Reshaping a minibinder against Legionella acylphosphatase

A greasy isoleucine sits among acidic and amide side chains on a helix of acylphosphatase from Legionella pneumophila. That helix and a nearby strand form most of the site for a 79-residue minibinder. All structures here are computed, and each effect on binding comes from calculation rather than experiment.

Target sequence: MSNDLCMRCYISGRVQGVSYRASAQKMAKQLMITGWAKNLLDGRVEVFACGKEDKLDEFYIWLQQGPLNARVDVCTRENLPWEDYITFDVL

Starting binder: MFDVIVRQLDNLARYLRRRPAPSETVLQIAEINIRRAESALESGDGSPEDRRRLRSKLRRVRRRFRRARRAAARRARRR

The predicted pose of the binder on its target:
């Protein structure tokens, strides 16, 4: 059964300064996922993503890879109750 | 390096088990990671235990990737 929910992901590695957030936004829009992505002061990227469960699962696979120039060392995921967002923003 | 590749392969294997007809995006990511694993094994680096783990996960992902590619090919022929 497809359910709308959110997930929070923390991505570690060489993930800042490599267009990770812009690429994540592009992928999220293709998957009808809303939310946001932001750089953290400790060098990680934080992603909050809301959409259908199967699309979030696919997005999670993509987040573990990232764009060509990124090196993803760790990508964690926590599922959360659905929240209402209009688009997917780069913060 | 071996740990990151093994983890990515493990996640792909679990995903592909549940999704026998994944998107082209997932298929491309799987192929990239299969090639990374093959290259890592060809380099000769890593402990015997690490290399055994990598080979095991690679075998599983390859099997599921081939299944997924066959499913994609069948869909293309029906069009």
């Amino acid at each position: 059964m497809s359910n709308d929910l959110c997930m929070r992901c923390y991505i570690s590695g060489r993930v800042q300064g490599v267009s990770y957030r812009a690429s994540a936004q592009k992928m999220a829009k293709q998957l009808m996922i809303t939310g946001w992505a932001k750089n953290l002061l400790d060098g990680r990227v934080e992603v909050f993503a809301c959409g259908k469960e199967d699309k979030l699962d696919e997005f999670y696979i993509w987040l573990q890879q990232g764009p060509l120039n990124a090196r993803v060392d760790v990508c964690t995921r926590e599922n959360l109750p659905w929240e209402d967002y209009i688009t997917f923003d780069v913060l | 390096m071996f740990d990151v590749i093994v983890r990515q392969l493990d996640n792909l294997a679990r995903y592909l088990r549940r999704r026998p007809a994944p998107s082209e995006t997932v298929l491309q990511i799987a192929e990239i990671n299969i090639r990374r694993a093959e290259s890592a094994l060809e380099s000769g680096d890593g402990s015997p235990e690490d290399r055994r783990r990598l080979r095991s996960k690679l075998r599983r992902v390859r099997r599921r990737f081939r299944r997924a590619r066959r499913a994609a090919a069948r869909r293309a022929r029906r069009r």

The isoleucine is the target's I61. The binder approaches it with two helices and the loop between them. Each design makes one replacement in the best design so far and is compared with it.

Replacing D with E at position 45 leaves predicted affinity about unchanged. This binder loop residue makes no steady contact with the target in either form, so the longer acid has nothing to engage. D45 stays.

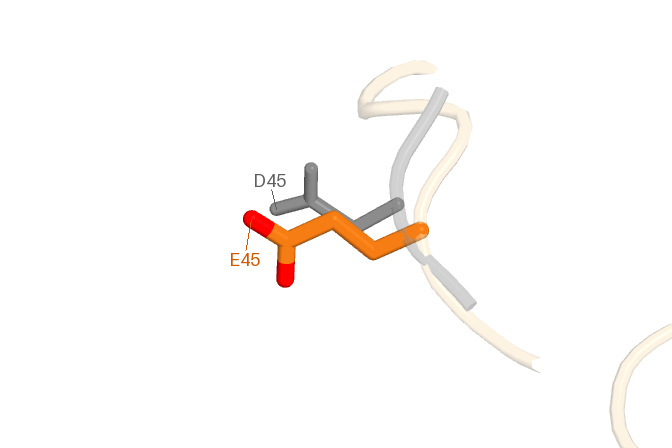
D to E at position 45, with the old side chain gray and the new one orange; target residues, blue in these close-ups, are too distant to appear. Each close-up shows one of several predicted models, with close polar atoms joined by dashes; some don't hold up in repeat predictions, and the text doesn't count them.

With Y to H at position 15, modelled engagement of the target falls sharply. Y15, on the binder's first helix, lies against target D57, E58 and I61, whereas the histidine variant has no reliable bound arrangement. The smaller, more polar ring probably covers this surface poorly. Y15 stays.

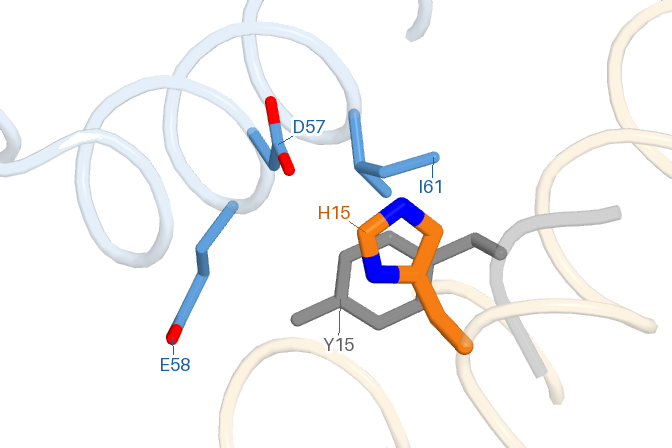
Y to H at position 15, with target D57, E58 and I61.

The design with R to Y at position 7 is predicted to perform on par with the best design so far. On the first helix, R7 hydrogen bonds to the backbone of target D73. Tyrosine bonds instead to target Y60 and the backbone of target C75, apparently an even trade, and is not adopted.

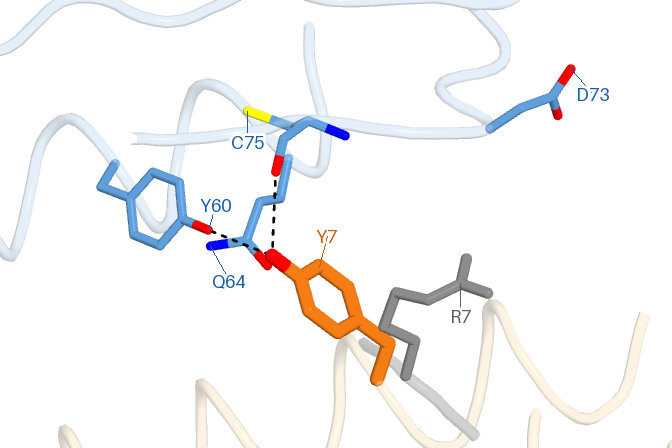
R to Y at position 7, with target Y60, Q64, D73 and C75.

With Y to L at position 15, binding is expected to be greatly reduced. Leucine still meets target D57 and I61 but no longer reaches E58. Binder Q8 and N11 also lose their hydrogen bonds to target Q64, with Q8 now resting against Q64 and N11 against I61. A hydrophobic side chain alone seems insufficient without tyrosine's reach, so Y15 remains.

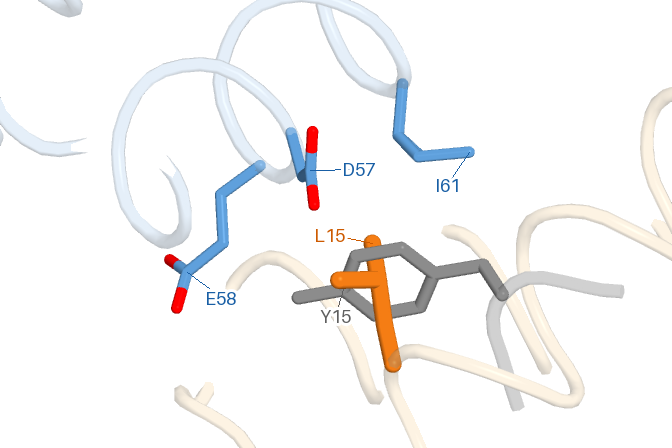
Y to L at position 15, with target D57, E58 and I61.

Replacing R with D at position 18 should make little difference to predicted binding. R18, at the end of the first helix, forms a salt bridge with target D57, while aspartate finds no lasting partner. The bridge appears dispensable, perhaps because binder R19 pairs with the same acid. R18 is retained.

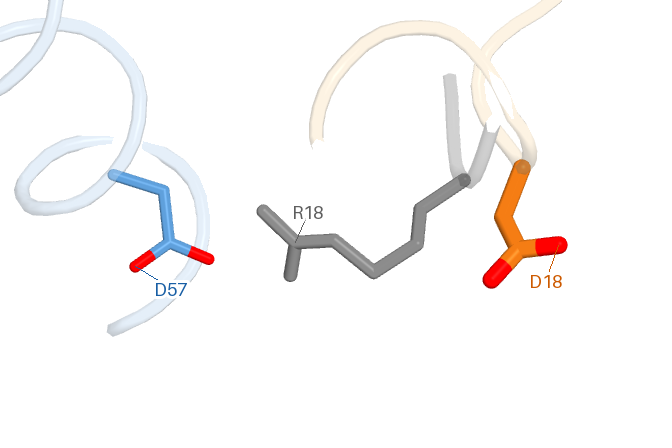
R to D at position 18, with target D57.

Computed affinity after I to N at position 29 turns out far lower. I29, on the second helix, nestles against target I61, W62 and Q65. With asparagine, the complex cannot be modelled with confidence. Burying a polar amide against isoleucine and tryptophan is probably costly, and I29 stays.

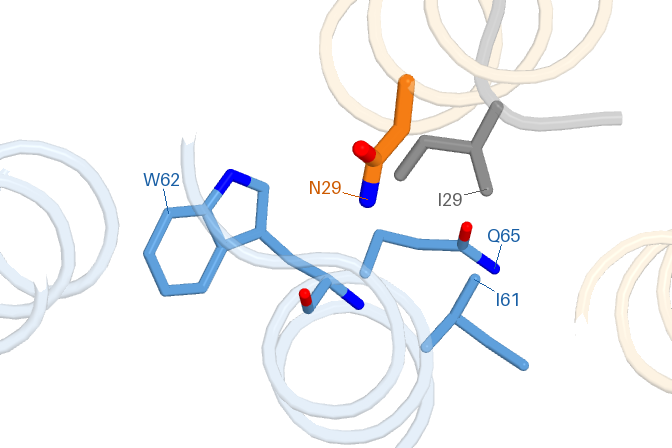
I to N at position 29, with target I61, W62 and Q65.

With V to A at position 26, predicted engagement drops steeply. V26, one turn earlier on the second helix, rests against target E58, and the alanine variant has no dependable placement. Removing two methyl groups likely leaves a gap, since even an acidic residue offers a carbon stem to pack against. V26 stays.

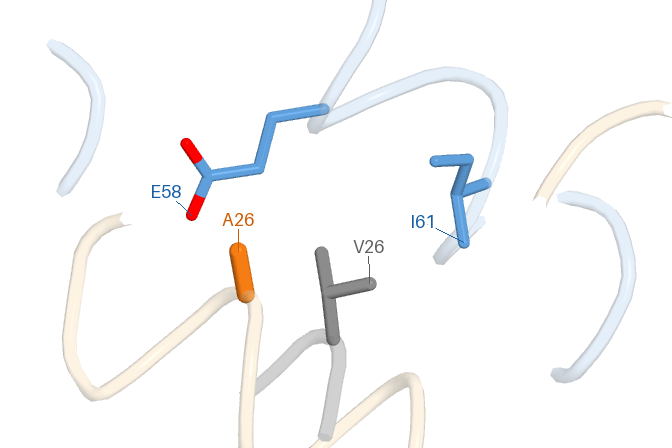
V to A at position 26, with target E58 and I61.

The design with R to F at position 7 performs about as well in the model as the best design so far. Phenylalanine gives up the hydrogen bond to the target D73 backbone and only grazes target Y60, Q64 and C75. Binder R19 also loses its salt bridge to target D57, and binder T25 its contact with target M27. These contacts seem expendable in this setting, but there is no gain, so R7 remains.

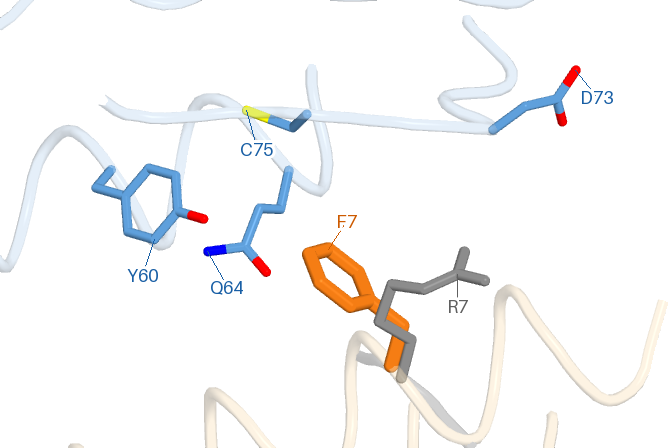
R to F at position 7, with target Y60, Q64, D73 and C75.

With L to D at position 12, binding is predicted to be severely reduced. L12, on the first helix, leans on target I61, while aspartate yields no credible docked structure. A charge at this hydrophobic contact would have to shed water with little in return, a likely reason for the loss. L12 stays.

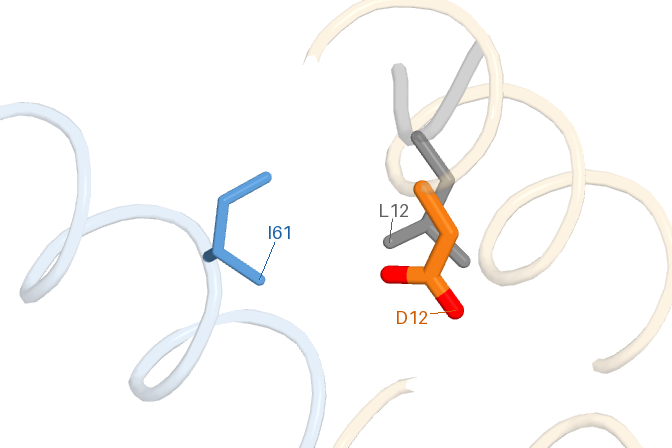
L to D at position 12, with target I61.

Replacing I with L at position 29 is expected to make binding much weaker. Leucine touches the same target residues, I61, W62 and Q65, and binder Q8 even gains contact with target Q64. The contacts do not explain the loss. The fit may depend on where the side chain branches, and I29 is kept.

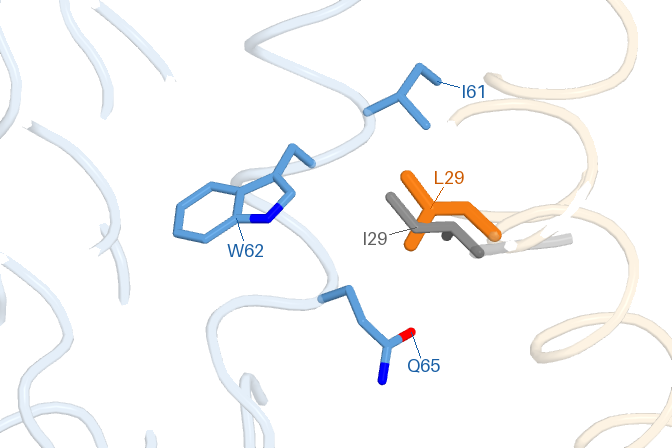
I to L at position 29, with target I61, W62 and Q65.

Predicted affinity following R in place of I at position 29 is far lower. Isoleucine's packing against target I61, W62 and Q65 gives way to an uncertain binding arrangement. Arginine is long and charged, and probably matches neither the shape nor the chemistry of this patch. I29 remains.

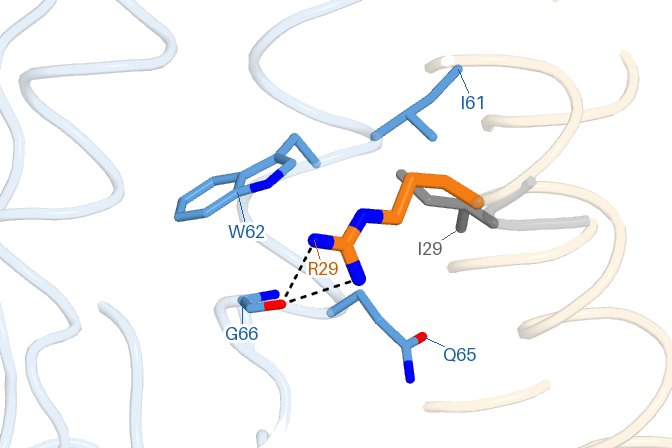
I to R at position 29, with target I61, W62, Q65 and G66.

With N to Y at position 33, computed engagement weakens greatly. N33, on the second helix, hydrogen bonds to target Q65. Tyrosine bonds instead to the backbone of target I61, while binder I32 now touches Q65 and binder R36 hydrogen bonds to it. The new contacts do not compensate, possibly because the large ring disturbs how the helix sits. N33 stays.

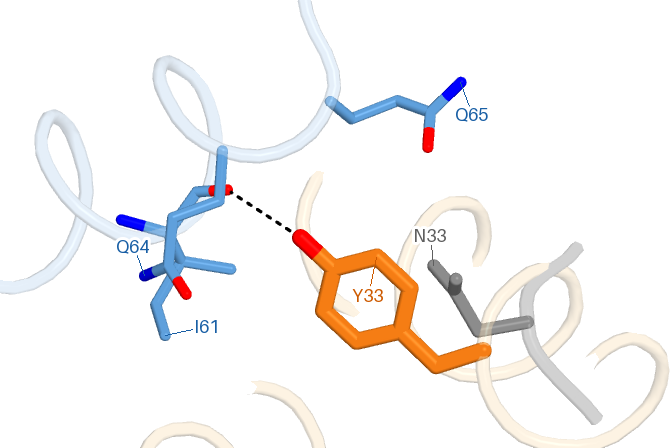
N to Y at position 33, with target I61, Q64 and Q65.

The design with I to W at position 29 is predicted to perform far worse than the best design so far. Where isoleucine fits against target I61, W62 and Q65, tryptophan gives no trustworthy complex. The indole may be too bulky. Together with leucine, it suggests that hydrophobicity needs the proper shape here, and I29 is retained.

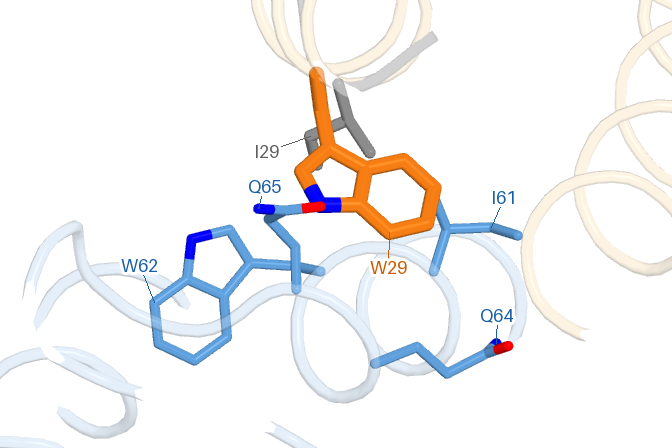
I to W at position 29, with the variant laid onto the earlier design's pose beside target I61, W62, Q64 and Q65.

With Y to Q at position 15, modelled binding is strongly reduced. Glutamine can hydrogen bond but lacks the flat face that tyrosine lays across target D57, E58 and I61, and the variant finds no convincing position on the target. All three alternatives point toward a need for a large aromatic side chain. Y15 stays.

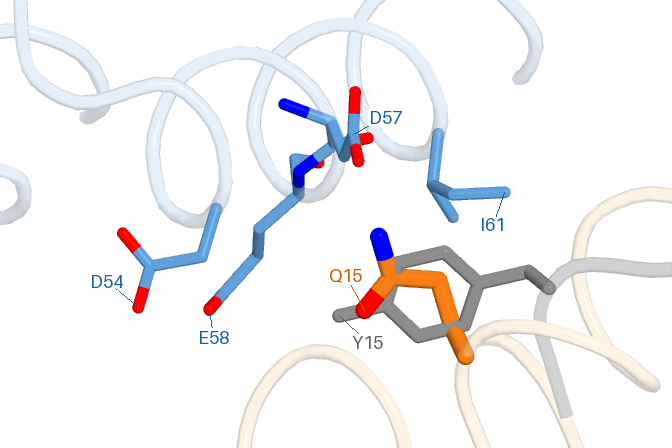
Y to Q at position 15, with target D54, D57, E58 and I61.

Replacing T with V at position 25 is predicted to make binding weaker. Both residues touch target M27 from the start of the second helix, so the contacts leave the result unexplained. Valine has a similar shape but lacks the hydroxyl, which may suit the solvent or the local backbone. T25 stays.

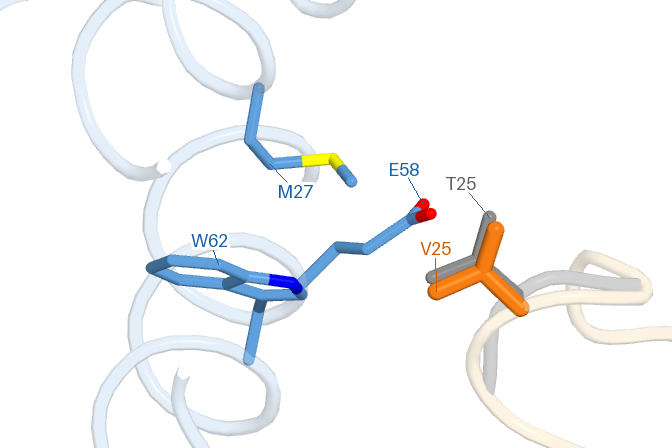
T to V at position 25, with target M27, E58 and W62.

Computed affinity after N to S at position 11 turns out higher. On the first helix, N11 both hydrogen bonds to target Q64 and presses against it. Serine keeps the bond without that packing, so a smaller polar group may let the helix settle more comfortably. The S11 variant becomes the best design so far.

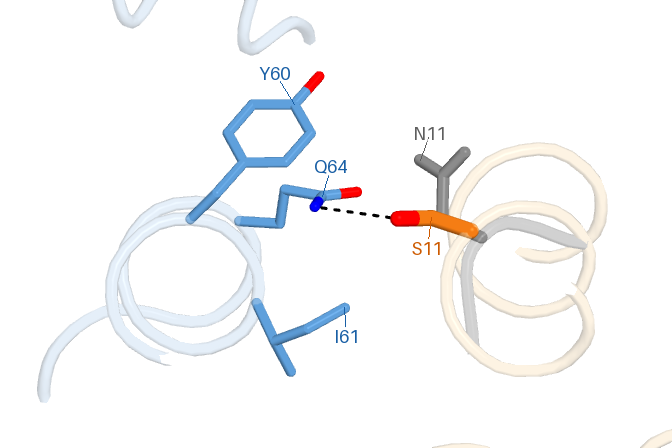
N to S at position 11, with target Y60, I61 and Q64.

With S to K at position 23, predicted engagement falls a long way. S23, in the loop between the helices, hydrogen bonds to target E58. Lysine loses that bond and brings its positive charge close to target K55. The lost bond and the repulsion probably both contribute, and a new contact between binder Q8 and target Q64 does not offset them. S23 stays.

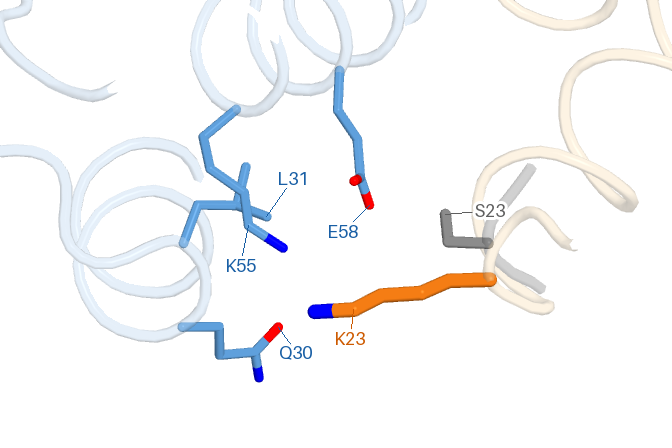
S to K at position 23, with target Q30, L31, K55 and E58.

The design with R to Y at position 19 is predicted to outperform the best design so far. In the same loop, R19 touches target D54 and forms a salt bridge with target D57. Tyrosine lies against both and hydrogen bonds to D57, while binder R18 gains a salt bridge to target E53. Broader packing and the neighbor's new pairing plausibly outweigh the lost charge. Y19 is carried forward with S11.

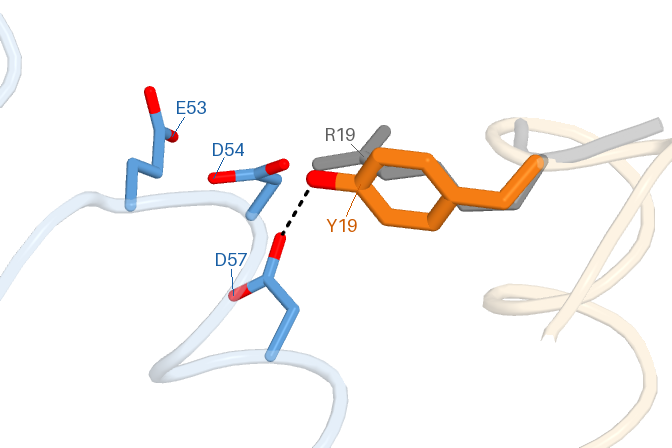
R to Y at position 19, with target E53, D54 and D57.

With R to K at position 18, binding is expected to be maintained. Lysine forms the same salt bridges to target E53 and D57, so either basic side chain appears to serve. R18 is kept.

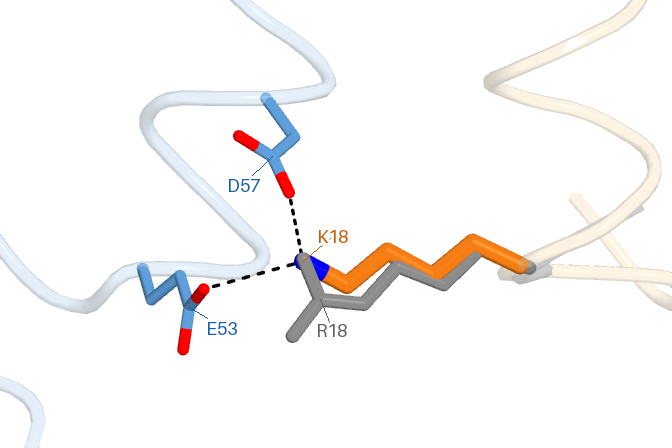
R to K at position 18, with target E53 and D57.

The best design overall carries N to S at position 11 and R to Y at position 19. Its interface is modelled with confidence, and it is predicted to bind far better than the starting binder.

Final binder: MFDVIVRQLDSLARYLRRYPAPSETVLQIAEINIRRAESALESGDGSPEDRRRLRSKLRRVRRRFRRARRAAARRARRR

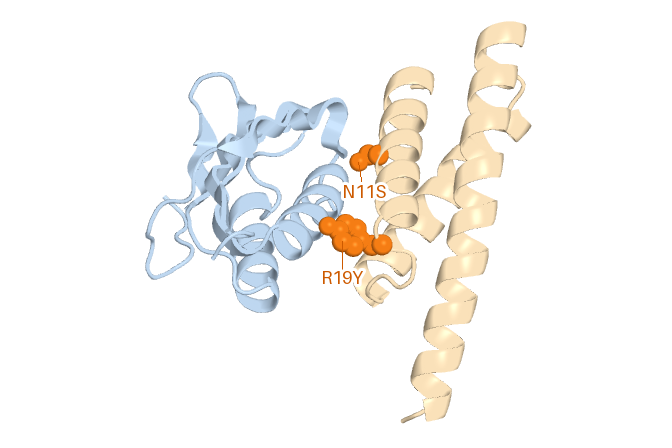
The final complex, with the target pale blue, the binder pale orange and the side chains replaced at positions 11 and 19 as orange spheres.

The predictions favor close-fitting side chains around target I61: leucine at binder position 12, tyrosine at 15, valine at 26 and isoleucine at 29. Position 29 accepts none of the alternatives tried, even leucine. Around these, they favor compact hydrogen-bonding residues, with binder S11 meeting target Q64, S23 meeting E58 and N33 meeting Q65. At the acidic end of the target helix, binder Y19 is preferred to arginine for covering D54 and D57. Binder positions 7, 18 and 45 tolerate the replacements tried, and threonine is preferred to valine at 25.

The calculations argue against putting charge into the hydrophobic contacts, shrinking the side chains at binder positions 15 or 26, adding bulk at 29 or 33, and placing a positive charge at 23 beside target K55. Although the site is rich in acids, the predictions favor a snug fit more consistently than salt bridges.